Target, 7,8-dihydroneopterin aldolase from Actinomycetota: MNDRIVIAGLRELGVHGVLPEEQTRPQPFEVDVELTVDLAEPGESDALDDTVDYSAVSEAVSRVVKSEQYHLLERLASRIAEVCKSDPRVTAVTVTVRKLHPPVRAMVDHVAVRVER

Starting nanobody: QVQLVESGGGSVQAGGSLRLSCVASGDTDTILSMGWFRQAPGKEREGVAALTTFFGNKYYADSVKGRFTVSLDNAKNTVYLQMNSLKPEDTALYYCAAAVSSVEDKLDPSSYNYWGQGTQVTVSA

This is the structural model for those sequences.
Amino acid sequence: MNDRIVIAGLRELGVHGVLPEEQTRPQPFEVDVELTVDLAEPGESDALDDTVDYSAVSEAVSRVVKSEQYHLLERLASRIAEVCKSDPRVTAVTVTVRKLHPPVRAMVDHVAVRVER
Amino acid sequence: QVQLVESGGGSVQAGGSLRLSCVASGDTDTILSMGWFRQAPGKEREGVAALTTFFGNKYYADSVKGRFTVSLDNAKNTVYLQMNSLKPEDTALYYCAAAVSSVEDKLDPSSYNYWGQGTQVTVSA
Repeated sequence: MNDRIVIAGLRELGVHGVLPEEQTRPQPFEVDVELTVDLAEPGESDALDDTVDYSAVSEAVSRVVKSEQYHLLERLASRIAEVCKSDPRVTAVTVTVRKLHPPVRAMVDHVAVRVER
Repeated sequence: QVQLVESGGGSVQAGGSLRLSCVASGDTDTILSMGWFRQAPGKEREGVAALTTFFGNKYYADSVKGRFTVSLDNAKNTVYLQMNSLKPEDTALYYCAAAVSSVEDKLDPSSYNYWGQGTQVTVSA
């Protein structure tokens, strides 16, 4: 069984993109993270030290979006995955990054990239 | 780019203590792991202790568990290695290293991107 910790709808402003205006102005992103973690032990012990702290993960993801800068959503998503997997209890991660106001001509709600690592 | 500068090496008698420091500068926000490695003459470089910078997980070689402690001061971008109960076999050149990519084995030197110059630790019988 592959248990999951899910962080959904994490919103943060960041400076990511290839267009000149995207490289200087914050824009809104939304991130989903699904962490594959064995939750049997914390499910029995009720001890925070036995699990991956989703508050700490949320803060780490928010810091990447807010404080780092990348050209591609693929690179941003891959970077978020790298950060999440730096906790050895995370055996796999799925990251979705949405650009909520994408600079495209089509009328879309968002553009997104999803990576699995 | 990340630059690493070690300090705190020296000579001590067996049973003594030393504290190593490593100051990171440059693109330090991108660092995922920092570690201490050592190389004795004629031996391969080996992992001693490491920690992850986002979540604070700590790793130690079996040979140093209980004697060495790794810690991080995020405000100063400085990682420390407190070495207690030192033995002659701890004599080596000690290196600080940083990784900006995910590292499966935190004590594997091949996974680290940036290295300091090393500081010598010598433990006399």

The site comprises target helix residues between Ala56 and Ser67 and between Arg79 and Ser86, together with loop residues Glu68, Asp87 and Pro88. The nanobody meets it through its three binding loops, CDR1 to CDR3. Numbering is sequential along each chain, not by an antibody scheme, and all mutations are in the nanobody. Structures and binding effects alike are computed estimates that experiments would have to confirm.

## Round 1: position 54

The first mutation is leucine in place of Phe54, a CDR2 residue resting against target Ala60, Arg63, Val64 and Val83. It is expected to hurt binding. No reliable pose emerges, perhaps because leucine covers this largely nonpolar patch less fully than a ring.

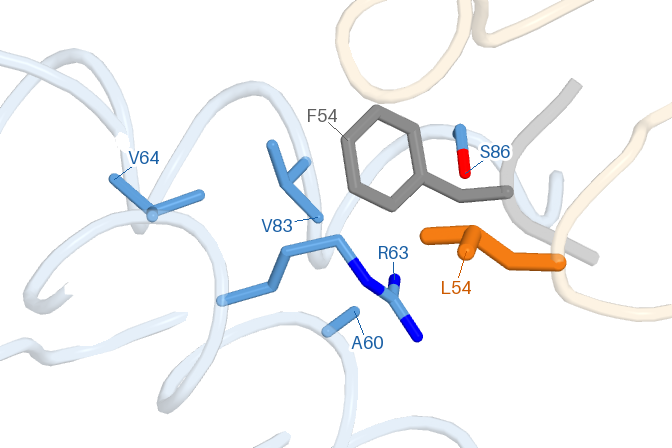
Leucine in place of Phe54 near target Ala60, Arg63, Val64 and Val83, with the old side chain gray, the new orange and the target blue. These views use one predicted model apiece and draw its polar contacts as dashes; the discussion ignores those that don't recur across predictions.

## Round 2: positions 54, 59 and 102

Isoleucine goes in place of Phe54, alanine in place of Tyr59 (CDR2) and histidine in place of Ser102 (CDR3). Tyr59 only grazes target Pro88, as Ser102 does Glu82, Lys85 and Ser86. The combination is expected to hurt, and its placement is uncertain. Losing the ring is a plausible cause, though not isolated here.

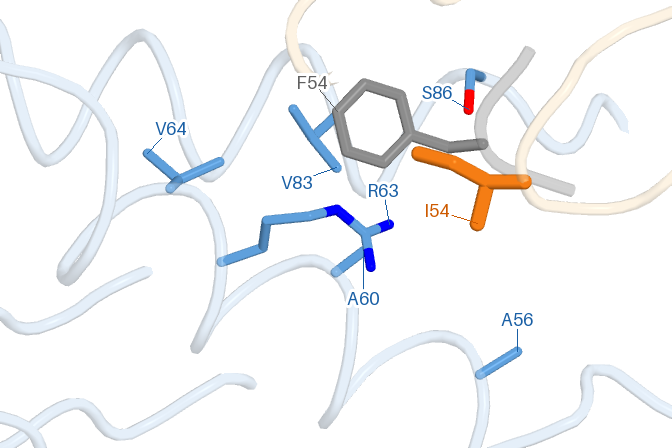
Isoleucine in place of Phe54, beside target Ala60, Arg63, Val64 and Val83.

## Round 3: position 55

This round tests tyrosine in place of Phe55, which in CDR2 lies against target Ala56, Val57, Ala60, Val83 and Asp87. The mutation is expected to hurt and yields no dependable pose. The added hydroxyl may be hard to accommodate among mostly nonpolar neighbours.

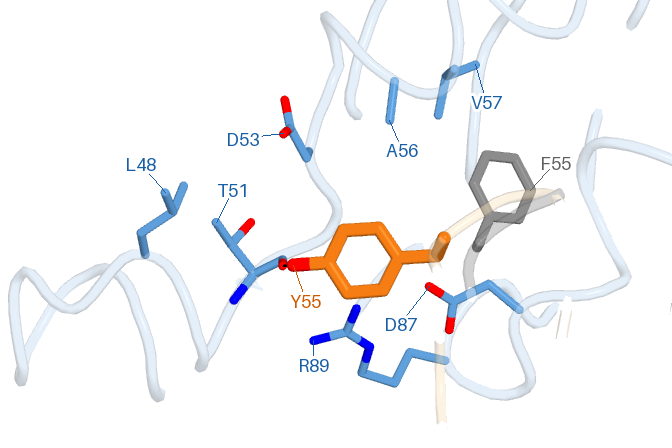
Tyrosine in place of Phe55, near target Ala56, Val57 and Asp87.

## Round 4: position 29

CDR1 receives tryptophan in place of Asp29, which lightly brushes target Arg63, Glu68 and Arg79. This is expected to hurt. The pose becomes uncertain, leaving the cause open, although both added bulk and lost negative charge near two arginines could matter.

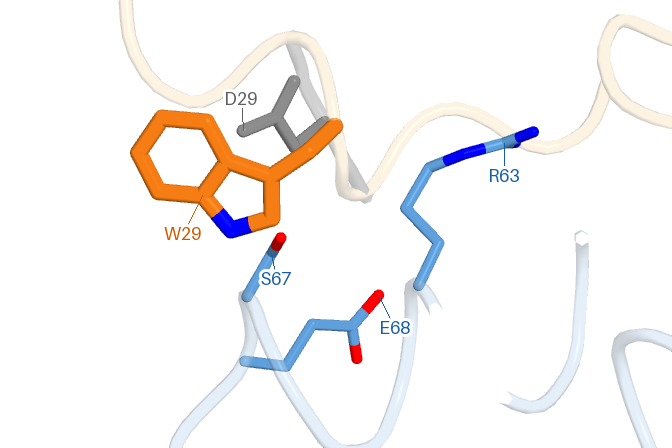
Tryptophan in place of Asp29, with target Arg63, Ser67 and Glu68.

## Round 5: position 102

Threonine goes in place of Ser102, at the fringe of target Glu82, Lys85 and Ser86. Binding is expected to stay about the same, and the starting sequence remains the working design. Thr102 hydrogen-bonds to the backbone of Glu82, evidently without a net gain.

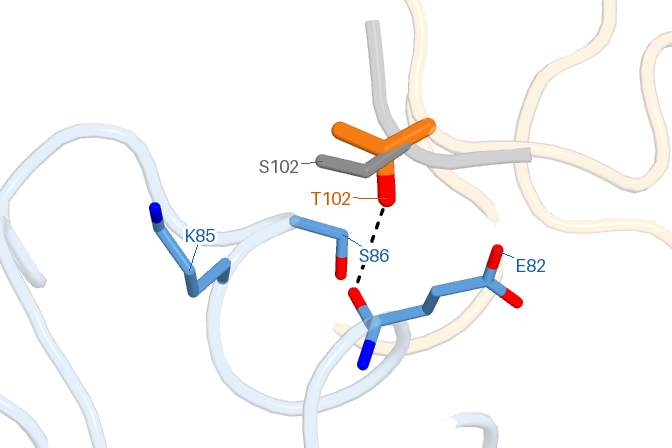
Threonine in place of Ser102, beside target Glu82, Lys85 and Ser86.

## Round 6: position 106

The mutation is tyrosine in place of Lys106, a CDR3 residue in marginal contact with target Ser86. It is expected to help and enters the working design. Tyr106 hydrogen-bonds to the backbone of Ser86, and its rigid ring may present a polar group more steadily than flexible lysine.

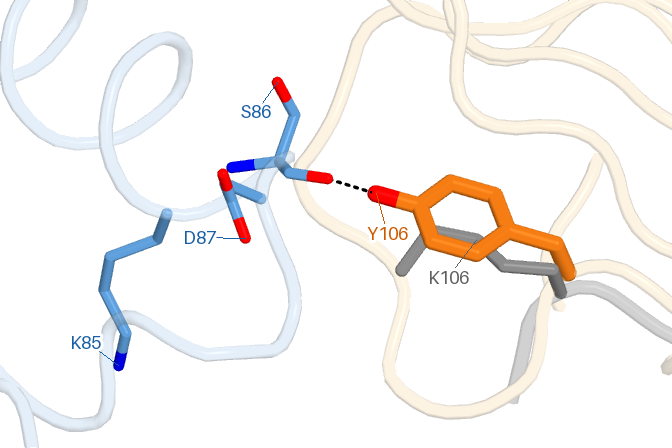
Tyrosine in place of Lys106, near target Lys85, Ser86 and Asp87.

## Round 7: positions 32, 59 and 100

This variant has asparagine in place of Leu32 (CDR1), serine in place of Tyr59 and threonine in place of Val100 (CDR3). Leu32 rests on target Arg79, Glu82 and Val83, the Val100 backbone hydrogen-bonds to Arg79, and Tyr59 skims Pro88. Together the mutations are expected to hurt greatly. No trustworthy pose results; lost nonpolar packing may contribute, but the effects cannot be separated.

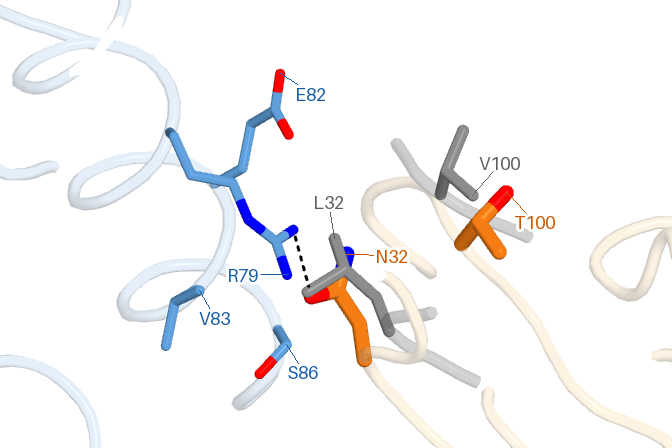
Asparagine in place of Leu32 and threonine in place of Val100, with target Arg79, Glu82, Val83 and Ser86.

## Round 8: positions 55, 59 and 101

Tyrosine in place of Phe55 returns, with aspartate in place of both Tyr59 and Ser101 (CDR3). The latter two make only glancing contact with target Pro88 and Glu82, respectively. The set is expected to hurt severely, and the pose is unresolved. Tyr55 is already unfavorable alone, and new negative charges near target Glu82 and Asp87 may add repulsion.

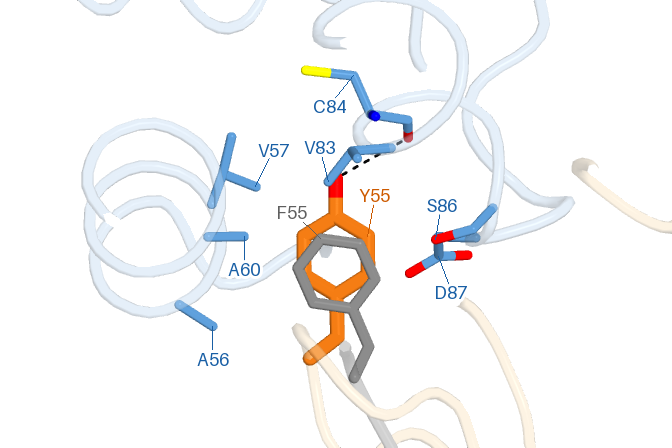
Tyrosine in place of Phe55, among target Ala56, Val57, Ala60, Val83 and Asp87.

## Round 9: position 30

Valine goes in place of Thr30, a CDR1 residue whose backbone hydrogen-bonds to target Arg79. The mutation is expected to help and is kept. The backbone bond persists, while nanobody Leu32 loses its packing against target Glu82. These contacts do not explain the gain, though a nonpolar side chain may suit the position.

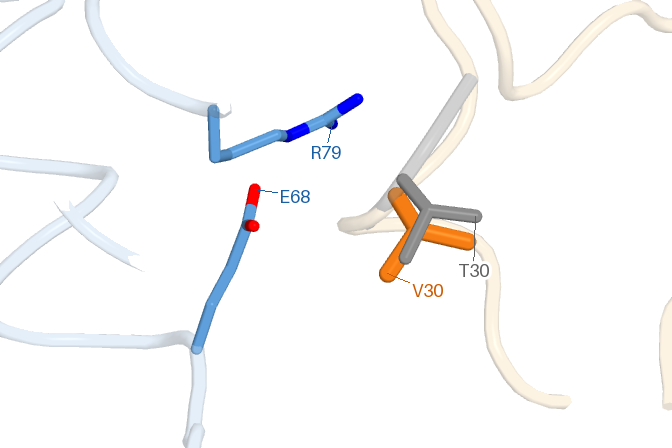
Valine in place of Thr30, near target Glu68 and Arg79.

## Round 10: position 32

Next comes glutamate in place of Leu32, which now lies against target Arg79 and Val83. This is expected to hurt badly, and the nanobody cannot be placed reliably. A charge beside Val83 and near Glu82 probably costs more than any attraction to Arg79 returns.

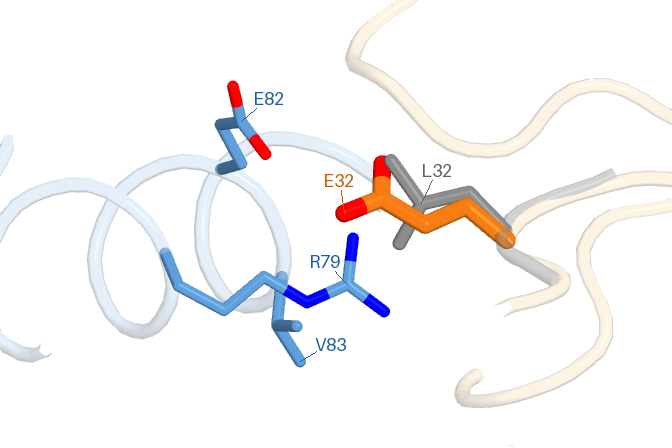
Glutamate in place of Leu32, laid onto the earlier design's pose beside target Arg79, Glu82 and Val83.

## Round 11: positions 30, 54 and 57

The mutations are serine in place of Val30, tryptophan in place of Phe54 and tyrosine in place of Asn57 (CDR2). Val30 supplies the backbone bond to target Arg79, Phe54 covers the patch around Val64, and Asn57 grazes Ser86, Asp87 and Pro88. Overall they are expected to hurt.

Trp54 keeps the same partners, Tyr57 hydrogen-bonds to target Asp87 and packs against it and Pro88, and Leu32 regains target Glu82. Ser30, however, loses the bond to Arg79. That loss may outweigh the additions, but no mutation is isolated.

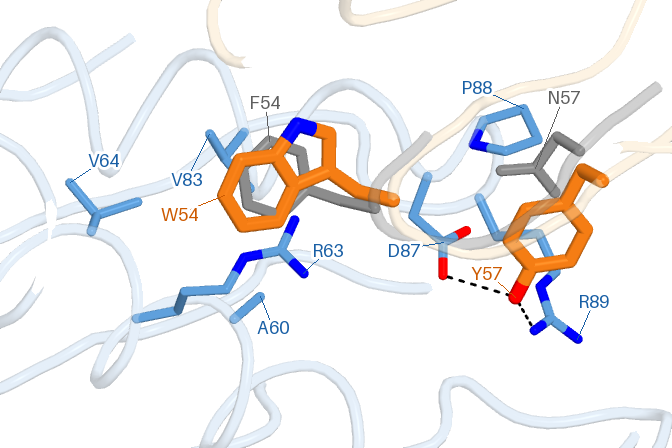
Tryptophan in place of Phe54 and tyrosine in place of Asn57, with target Ala60, Arg63, Val64, Val83, Asp87 and Pro88.

## Round 12: position 54

Threonine goes in place of Phe54, the ring against target Ala60, Arg63, Val64 and Val83. It is expected to hurt substantially and leaves no credible pose. Small and polar, threonine probably covers this patch even less well than leucine.

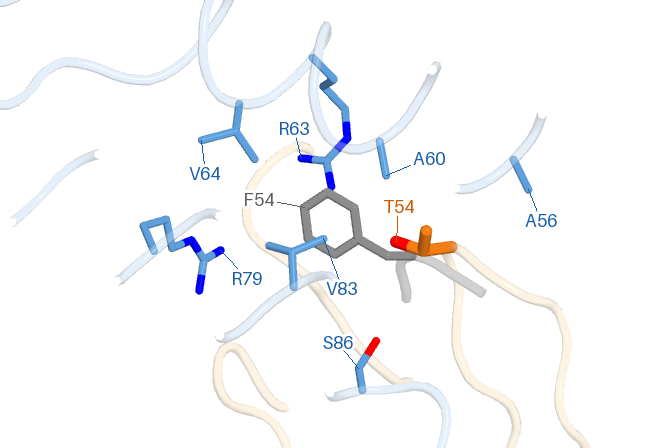
Threonine in place of Phe54, near target Ala60, Arg63, Val64 and Val83.

## Round 13: position 59

This round tests valine in place of Tyr59, which just reaches target Pro88. Little change in binding is expected, so the working design stands. Val59 makes no persistent contact, nanobody Leu32 trades target Arg79 for Glu82, and nanobody Asn57 settles against target Asp87. The tyrosine ring appears dispensable.

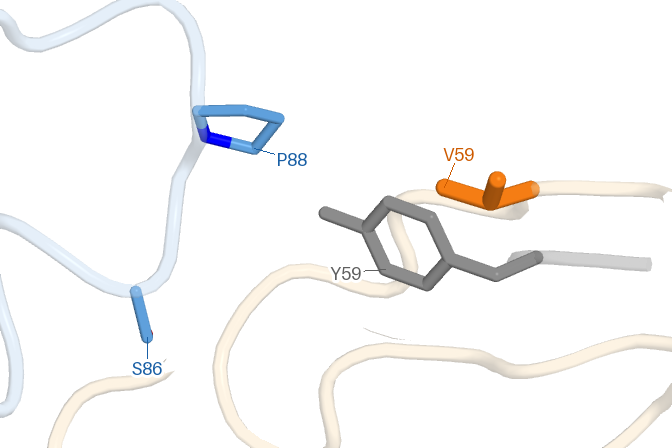
Valine in place of Tyr59, with target Ser86 and Pro88.

## Round 14: position 52

CDR2 takes serine in place of Thr52, which lightly contacts target Ser86. The mutation is expected to hurt. Ser52 makes the same faint contact, so the interface offers no clear explanation.

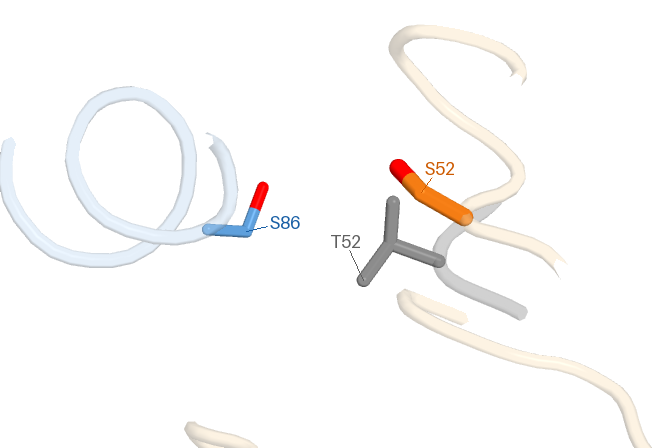
Serine in place of Thr52, beside target Ser86.

## Round 15: position 30

Leucine goes in place of Val30, whose backbone bonds to target Arg79. It is expected neither to help nor to hurt, and valine stays. Leu30 keeps the bond and adds packing against target Glu68, suggesting that extra bulk is tolerated but unrewarded.

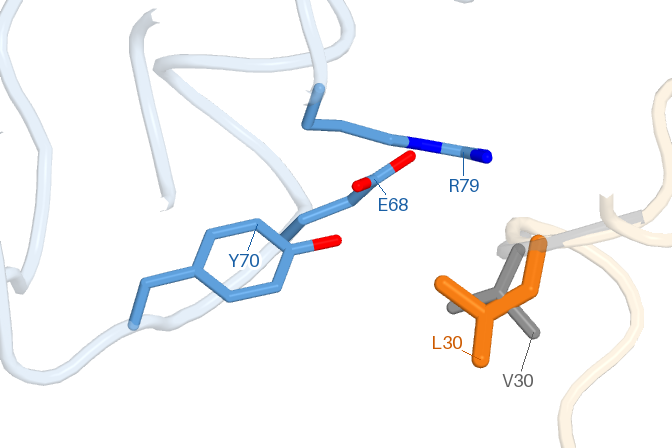
Leucine in place of Val30, near target Glu68, Tyr70 and Arg79.

## Round 16: position 52

The mutation is asparagine in place of Thr52, at the edge of target Ser86. This is expected to help and joins the working design. Asn52 hydrogen-bonds to Ser86, probably because its amide reaches farther than the hydroxyl of threonine or serine. Elsewhere, Val30 packs against target Glu68, Leu32 shifts from target Arg79 to Ser86, and the nanobody's Thr53 backbone bonds to target Arg63.

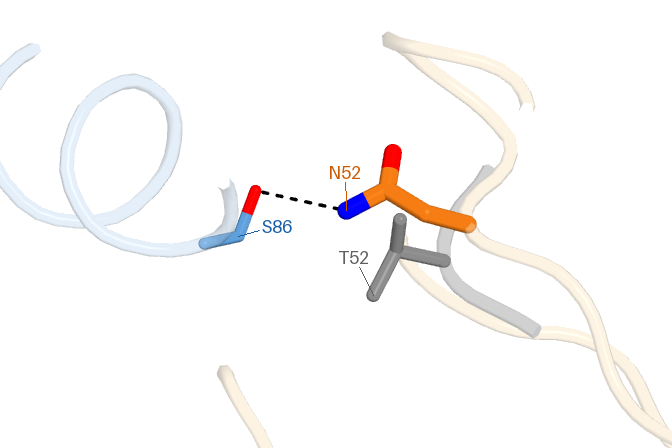
Asparagine in place of Thr52, beside target Ser86.

## Round 17: positions 33, 102 and 103

This variant has alanine in place of Ser33 (CDR1), histidine in place of Ser102 and methionine in place of Val103 (CDR3). Ser102 by now packs against target Glu82 and bonds to it through its own backbone; the other two lack lasting contacts. The combination is expected to help, and all three are retained.

His102 keeps those contacts and extends to target Ser86, while Ala33 and Met103 stay clear of the target. Nanobody Thr53 gains another hydrogen bond to target Arg63, and Tyr106 loses its bond to the Ser86 backbone. Histidine's wider coverage may contribute, but it also appears in the unfavorable round 2 variant and is never tested alone.

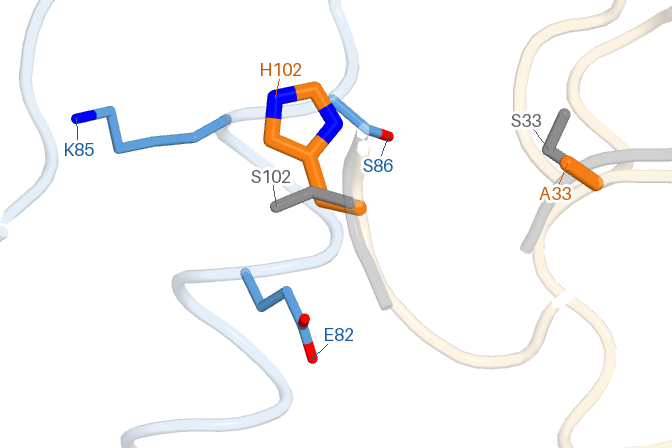
Histidine in place of Ser102 and alanine in place of Ser33, with target Glu82, Lys85 and Ser86.

## Resulting design and target preferences

The best design overall: QVQLVESGGGSVQAGGSLRLSCVASGDTDVILAMGWFRQAPGKEREGVAALNTFFGNKYYADSVKGRFTVSLDNAKNTVYLQMNSLKPEDTALYYCAAAVSHMEDYLDPSSYNYWGQGTQVTVSA

It carries Val30, Ala33, Asn52, His102, Met103 and Tyr106, and is predicted to bind far better than the start, with a confidently modelled interface.

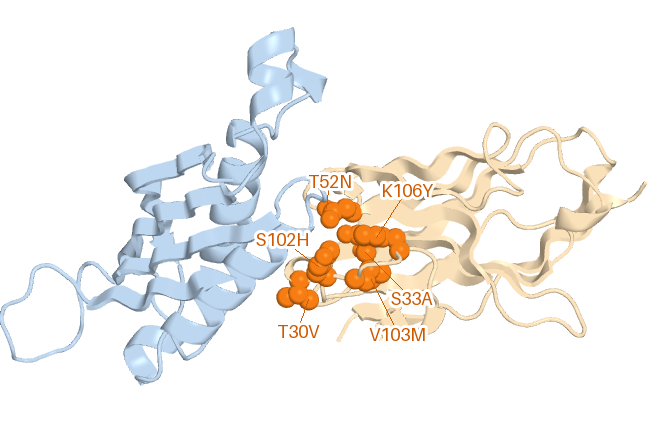
The final complex, with the target pale blue, the nanobody pale orange and side chains that differ from the start as orange spheres.

The predictions favor phenylalanines at nanobody positions 54 and 55, covering target Ala56, Val57, Ala60, Val64 and Val83. Around them lie hydrogen bonds from the Val30 and Val100 backbones to target Arg79, from Thr53 and the Ile31 backbone to target Arg63, and from the His102 backbone to target Glu82.

Favored side chains are a modest nonpolar one at 30, leucine at 32 and an amide at 52 that reaches target Ser86. Tyrosine is favored over lysine at 106, although its hydrogen bond does not last. Smaller, nonaromatic residues at 54, a hydroxyl on the ring at 55, glutamate at 32, tryptophan at 29 and serine at 52 are all predicted to weaken binding and are best avoided.